Side-chain preferences of a minibinder against a cupin domain

The starting design is a 77-residue minibinder that rests three of its strands, together with nearby loops, against a cupin domain-containing protein from Actinomycetota. All structures and outcomes described here are computed predictions, not laboratory measurements.

Target sequence: MSRPVVVVEPGQGHRFGNVEFLARTTDTPFFNLGIVTLGPGQGVERHVHRAEDDSFLVLDGTLSVTLGEDGREVAAGAGTFVLIPDGTPHAIVNNGATDVRILNIHAPGGFDRRIGLR

Starting design: MTLVFERVEEEDDDITIYVGKDPNGNEYGLVVDKDTKEPQLYGFPNLLTIKLVDEEKKIYEVRDKKGNLLFTVKLED

Predicted complex (target, then binder):
């Protein structure tokens, strides 16, 4: 049996913390996709992923991104795509005055399971 | 306040995974690297530091950028 088609209405994704997952490991083995919202001053501390690429497209606002061992900084405005290969340290923060929204993709699937979602 | 995070029964070569809830029922993940023992909290939107303070009891302190204690975490296997 082929996997069912998934259609998710706005706001009807599976929430875990500040992530709204639109596609999960139970939907497809190939990726996880979620919407992450960061208010002013919010972010994710420096971290690294193993066995997966992390990527995101900025939907709204400007996201401050710190990349790699040397801490290269990028101001990623709306429409900017960032692909972060596995093993690459990175941090993100919203230094602006309005919310930042990003479309976040982890590939292959399994990220939702690795952060504790069942 | 102490939040209890319970181990998830999923095998992973690189990390140990724990899940906890705050008093409002919001779920968070805490992931510990098996090699470095570095913890990482997922789902919590605020910038913070998290440090192991009791290795045997697996207790961590979570602090804001000014060093104020926000809460503690106890991991249960």
């Amino acid at each position: 049996m082929s996997r069912p088609v998934v259609v998710v209405e706005p706001g009807q994704g599976h929430r875990f913390g500040n992530v709204e997952f639109l596609a999960r490991t139970t939907d497809t083995p190939f990726f996880n996709l979620g919407i992450v919202t960061l208010g002013p001053g919010q972010g994710v501390e420096r971290h690294v992923h193993r066995a997966e690429d992390d990527s995101f497209l900025v939907l709204d606002g400007t996201l401050s991104v710190t990349l790699g061992e040397d801490g290269r900084e990028v101001a990623a405005g709306a429409g900017t795509f960032v692909l972060i290969p596995d093993g690459t340290p990175h941090a993100i923060v919203n230094n602006g005055a309005t919310d930042v929204r990003i479309l976040n993709i982890h590939a292959p699937g399994g990220f939702d399971r690795r952060i504790g979602l069942r | 306040m102490t939040l209890v995070f319970e181990r998830v029964e999923e095998e992973d070569d690189d990390i140990t995974i724990y899940v906890g809830k705050d008093p409002n029922g919001n779920e968070y993940g805490l992931v510990v690297d098996k090699d470095t023992k570095e913890p990482q909290l997922y789902g919590f939107p605020n910038l913070l530091t998290i440090k192991l303070v009791d290795e045997e009891k697996k207790i961590y302190e979570v602090r804001d950028k000014k060093g104020n204690l926000l809460f503690t975490v106890k991991l249960e296997d």

On one side of the interface, the binder's second strand lays I15 and I17 against target R114 and V19 against target G116, while binder V8 and E10 meet target R118, the latter through a salt bridge. In the third strand, binder E27 lies against target F16, and in the fourth, Q40 meets target H47 and Y42 meets target F111 and I115. Backbone hydrogen bonds join binder E27, G43 and P45 to target G17, N18 and G43, respectively. Binder L47 rests on target G43, E45 and V93, and the backbone of its neighbour L48 bonds to target E45. This design is the initial reference, and a variant replaces the reference only by ranking above it.

The first mutation, G29F, is predicted to be strongly unfavorable for binding. Binder G29, in the third strand, only grazes target F16 and I115, and with phenylalanine there the binder can no longer be placed with confidence. The lack of a side chain probably lets this strand approach the target more closely than a ring allows.

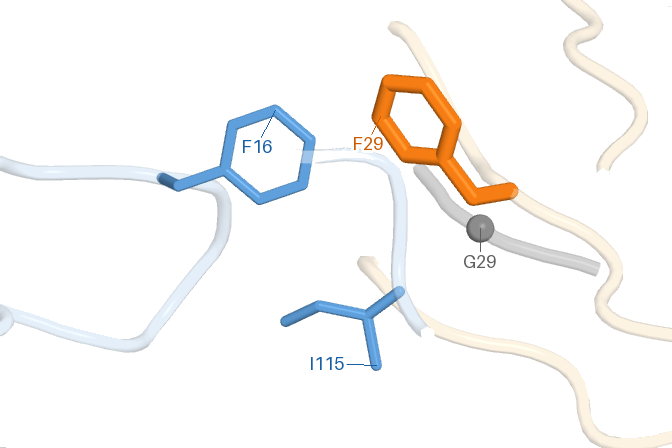
G29F beside target F16 and I115, with the old side chain in gray, the new one in orange and target residues in blue. In every panel, a dashed line is a polar contact in that particular model; the discussion ignores those that don't recur across predictions.

For E27I, predicted binding to the target is lower. Binder E27 lies against target F16 and pairs its backbone with target G17, whereas the variant has no reliable pose. Isoleucine is more hydrophobic, but it may fit this spot less well than the flexible, charged glutamate.

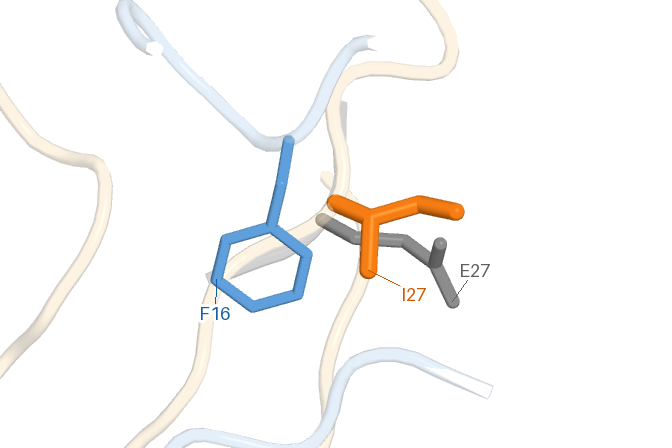
E27I shown with target F16.

With L47A, modelled binding comes out weaker than for the reference. The leucine extends from a binder loop across target G43, E45 and V93. The alanine design's placement is uncertain, but a methyl group presumably covers too little of that surface.

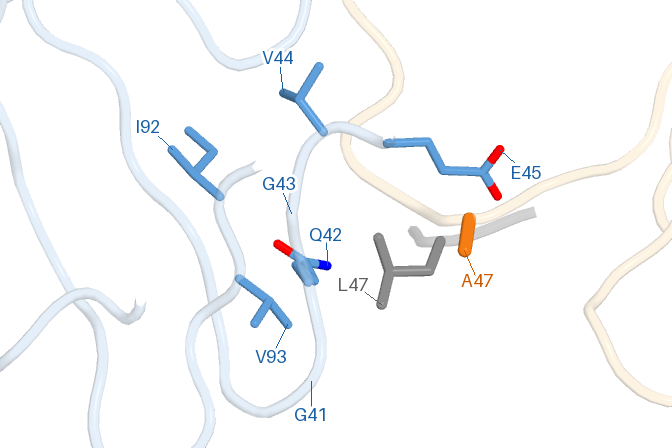
L47A among target G41, Q42, G43, V44, E45, I92 and V93.

Relative to the reference, L47G makes the predicted interaction much weaker. Glycine removes the whole side chain that meets target G43, E45 and V93, and no convincing complex emerges. The loss exceeds that with alanine, plausibly because glycine also loosens the loop.

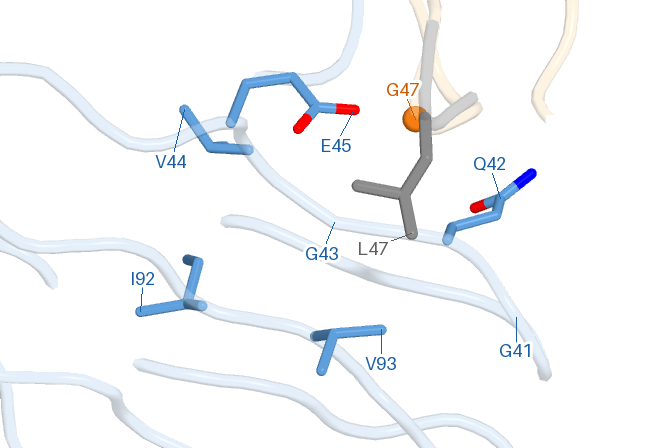
L47G laid onto the reference pose, with target G41 to E45, I92 and V93.

The computed effect of G43L on binding is highly unfavorable. Binder G43 follows the fourth strand and shares a backbone hydrogen bond with target N18, while the leucine design has no dependable placement. A side chain here may crowd the two backbones or disfavor a bend that glycine adopts easily.

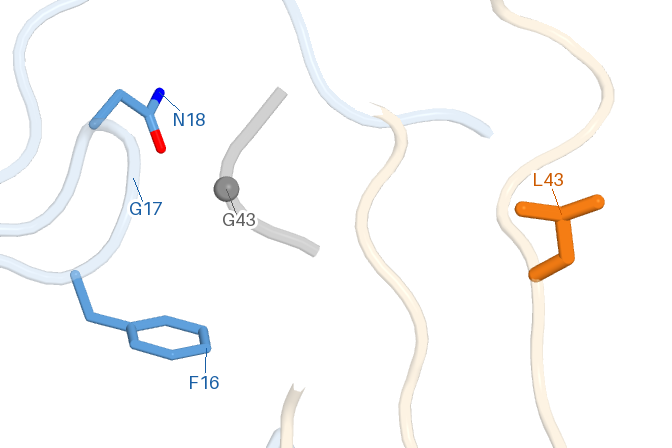
Binder mutation G43L superimposed on the reference pose, near target F16, G17 and N18.

For P45L, binding is expected to be lower. In the same binder loop, proline nestles against target N18 and Q42 and bonds through its backbone to target G43. The variant's contacts cannot be assigned, though leucine may be too large for so close an approach.

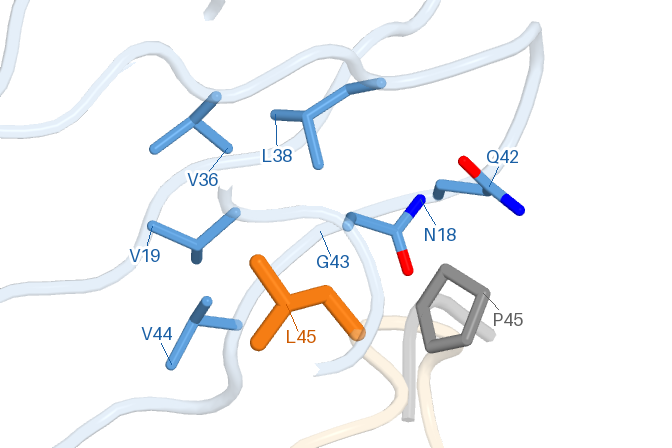
P45L with target N18, V19, V36, L38, Q42, G43 and V44.

With V31Y, predicted binding comes out far weaker than for the reference. Binder V31, in the third strand, makes only glancing contact with target R114 and I115, and tyrosine leaves the pose unresolved. Light contact, it seems, need not mean there is room for a large ring.

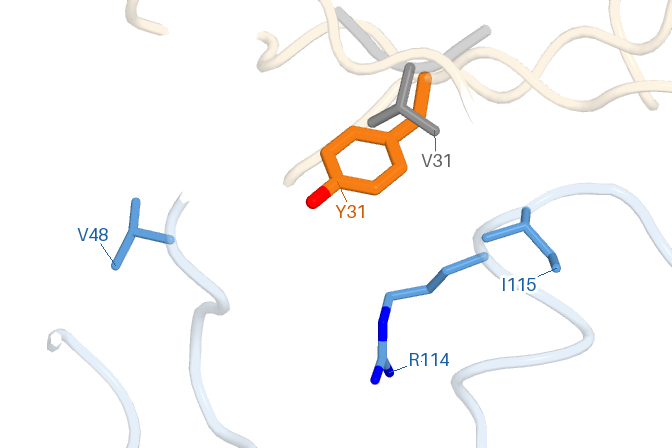
V31Y near target V48, R114 and I115.

Relative to the reference, P45A makes the modelled interaction neither stronger nor weaker, and it is not kept. Alanine preserves the contacts with target N18 and Q42 and the backbone bond to target G43. At target R118, a backbone hydrogen bond from binder E9 appears as the contact from V8 disappears. Taken with P45L, this suggests that compactness matters more here than the proline ring.

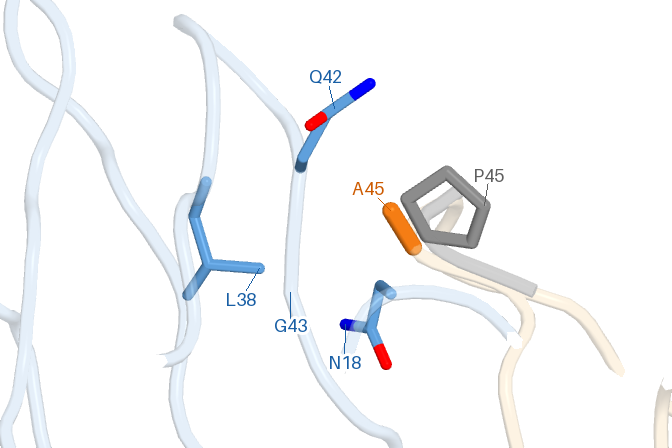
P45A with target N18, L38, Q42 and G43.

The mutation D14V has an unfavorable predicted effect on binding. Binder D14 sits in a loop at the edge of contact with target R50, and the valine design finds no clear pose. So slight a contact explains little, although losing a negative charge near an arginine could contribute.

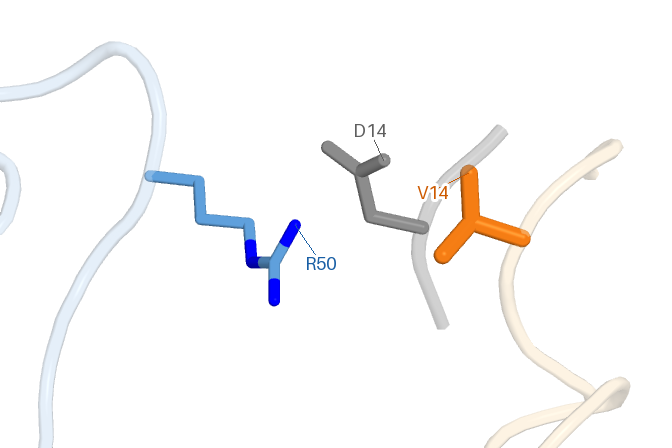
D14V beside target R50.

For E27F, computed binding is lower. An aromatic ring could in principle stack on target F16, where the glutamate rests, but no trustworthy arrangement is found. Both hydrophobic replacements fall behind, which hints that binder position 27 benefits from glutamate's polarity or slender shape.

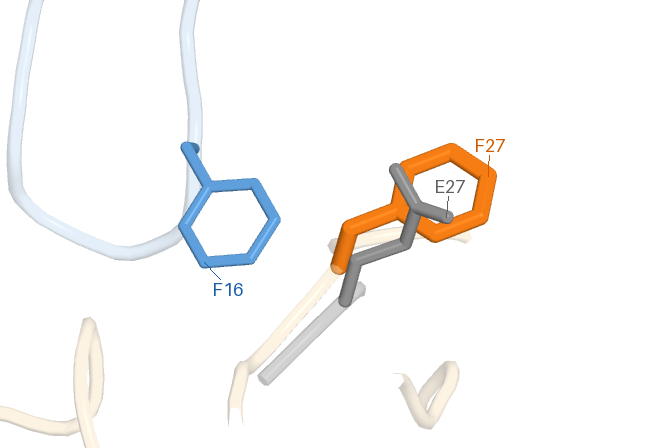
E27F shown with target F16.

With I17Y, binding is predicted to be much weaker than for the reference. Binder I17 projects from the second strand onto target R114, and the tyrosine design cannot be positioned reliably. The space between this strand and the target helix is probably too tight for the ring.

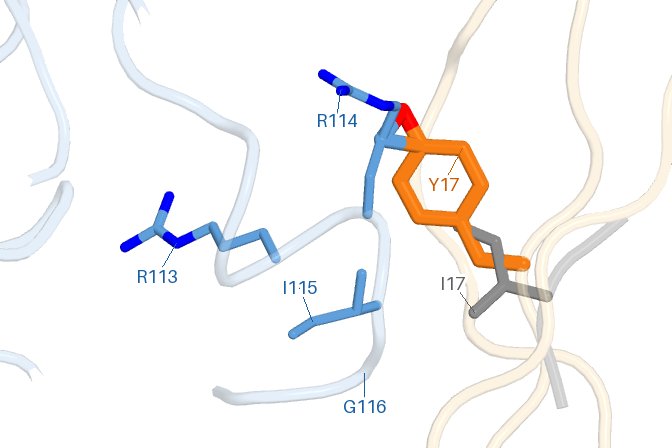
I17Y facing target R113, R114, I115 and G116.

Relative to the reference, L47H weakens the expected interaction. Leucine's fit against target G43, E45 and V93 gives way to an ill-defined pose. Histidine has bulk but is flat and polar, so the three replacements together suggest a need for both size and aliphatic character.

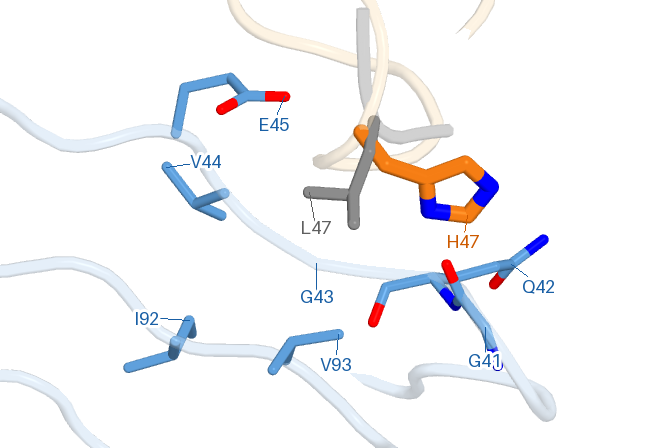
L47H laid onto the reference pose, with target G41 to E45, I92 and V93.

The predicted effect of D12F is strongly favorable for binding. Binder D12, in a loop, scarcely reaches target R114, whereas phenylalanine lies against both R113 and R114. Aromatic rings suit arginine, whose aliphatic stem and flat, charged tip can both rest on a ring face. Binder D14 also gains a salt bridge to target R114, and both changes plausibly contribute. This design becomes the reference.

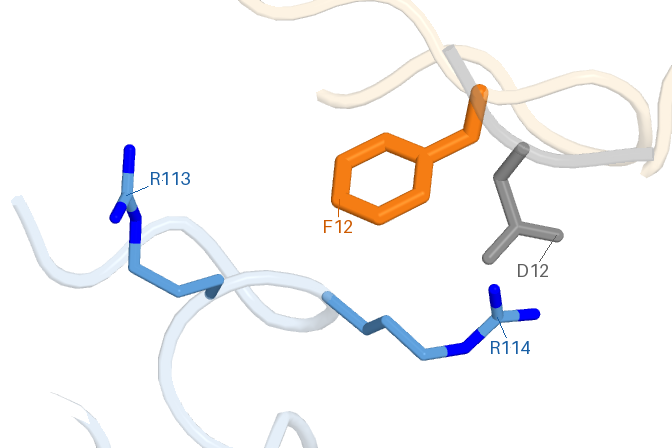
D12F beside target R113 and R114.

For F44R, made on this new reference, modelled binding is far lower. Binder F44 only brushes target N18 and G43, and the variant has no settled pose, so direct contacts do not explain the size of the loss. The phenylalanine may support the loop whose flanking residues bond to the target backbone.

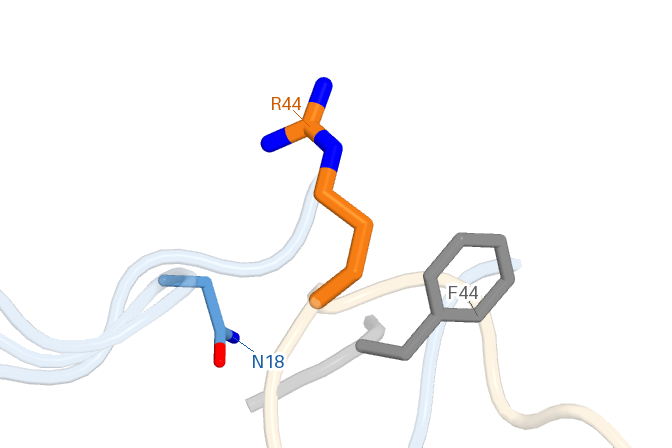
F44R superimposed on the reference pose, near target N18.

With G29L, computed binding comes out much weaker than for the reference. Glycine's faint contact with target F16 and I115 is again exchanged for an uncertain placement. Aliphatic and aromatic side chains fare similarly, supporting the inference that space is limiting.

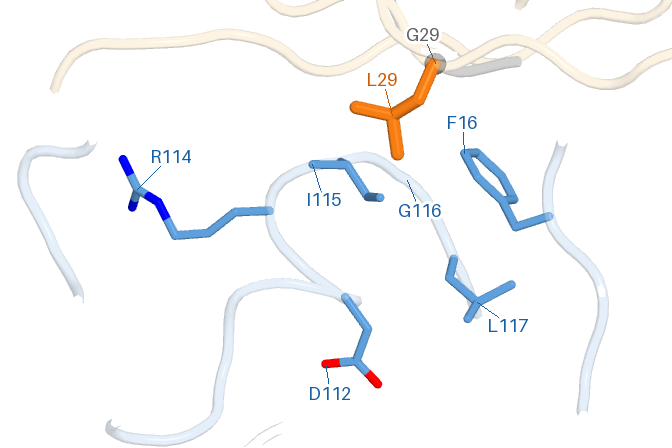
G29L laid onto the reference pose, with target F16, D112, R114, I115, G116 and L117.

Relative to the reference, I17V makes the predicted interaction stronger. Valine is one carbon smaller, yet it keeps the contact with target R114 and adds one with target I115, while binder L48 comes to rest against target E45. In keeping with I17Y, less bulk may let the strand settle closer to the helix. The mutation joins D12F in the reference.

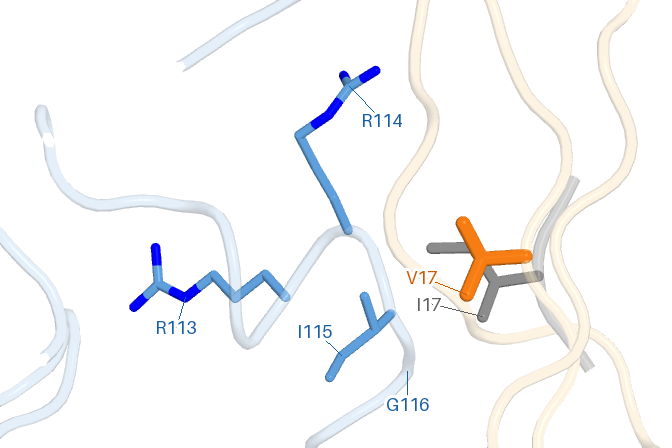
I17V facing target R113, R114, I115 and G116.

The modelled effect of Y28I is neutral for binding. In the reference, this third-strand tyrosine leans on target G17, whereas isoleucine only skims target F16 and G17. Binder V8 gains contact with target R118 and binder K65 forms a salt bridge with target E45, but the two contacts that arrived with I17V are lost. These changes appear to cancel, and tyrosine is retained.

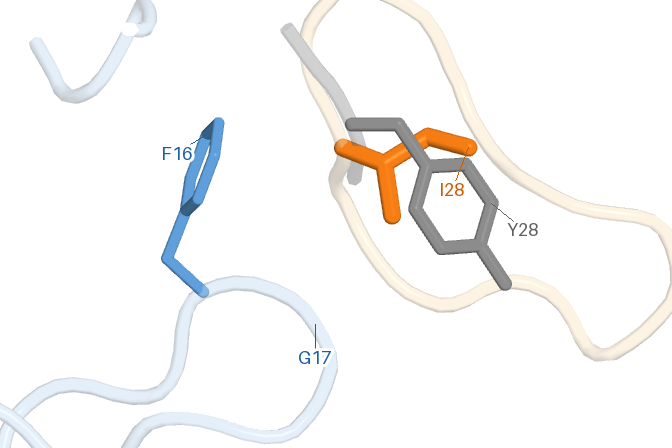
Y28I near target F16 and G17.

For Q40Y, predicted binding holds steady. Glutamine in the fourth strand simply rests on target H47, while tyrosine contacts both E45 and H47 and hydrogen bonds to H47 and the E45 backbone. Binder K65 also pairs with target E45. However, binder P45 loses its packing against target N18 and Q42, as does L48 against target E45, which may offset the gains. The reference is unchanged.

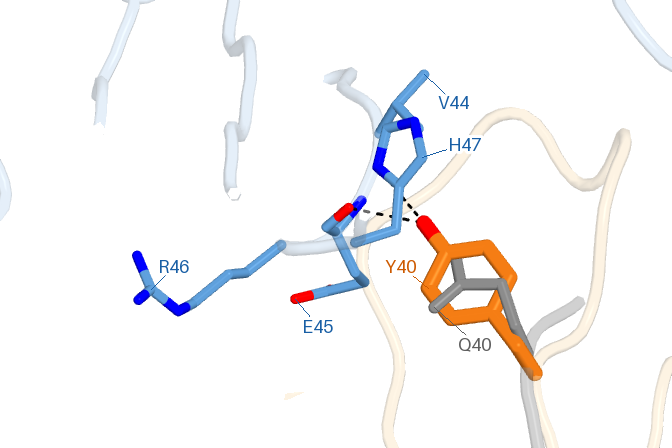
Q40Y with target V44, E45, R46 and H47.

With L48V, predicted binding comes out stronger than for the reference, and the mutation is kept. This binder loop position retains its backbone hydrogen bond to target E45 but no longer packs against it, so local contacts do not explain the gain. Elsewhere, binder V8 and E10 regain the contact and salt bridge with target R118 seen in the starting design, perhaps through a small shift of the whole binder.

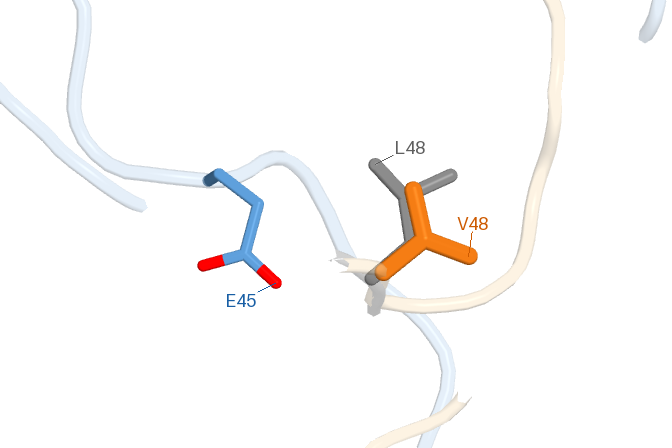
L48V beside target E45.

The best design overall thus carries D12F, I17V and L48V. It ranks far above the starting design, and its interface is predicted with confidence.

Final design: MTLVFERVEEEFDDITVYVGKDPNGNEYGLVVDKDTKEPQLYGFPNLVTIKLVDEEKKIYEVRDKKGNLLFTVKLED

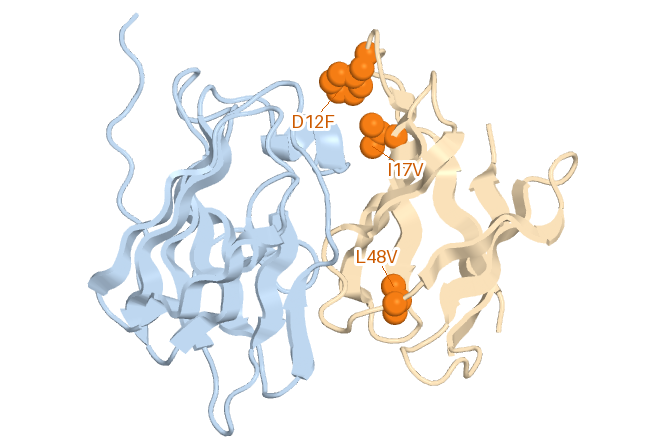
The final complex, with the target in pale blue, the binder in pale orange and the side chains that differ from the start as orange spheres.

The predictions favor a binder that meets the target's arginines with both nonpolar surface and negative charge. An aromatic ring at binder position 12 covers target R113 and R114, and modest aliphatic side chains at 15, 17 and 19 line target R114 to G116, with valine preferred at 17. In the final model, binder E10 pairs with target R113 and R118, D14 with target R114, and D33 with target R50. Binder Y42 adds a ring against target F111 and I115, although that position is not varied.

The rest of the interface appears to rely on close backbone hydrogen bonding from binder positions 27, 43, 45 and 48, with nonpolar packing from 47. Here the predictions favor glutamate at 27, glycine at 43, phenylalanine at 44, proline or alanine at 45, leucine at 47 and valine at 48, while extra hydrogen bonds from 40 bring no net benefit. They argue against hydrophobic replacements for the acids at 14 and 27, against a small or polar residue at 47, and especially against arginine at 44 or bulky side chains at 17, 29, 31 and 43.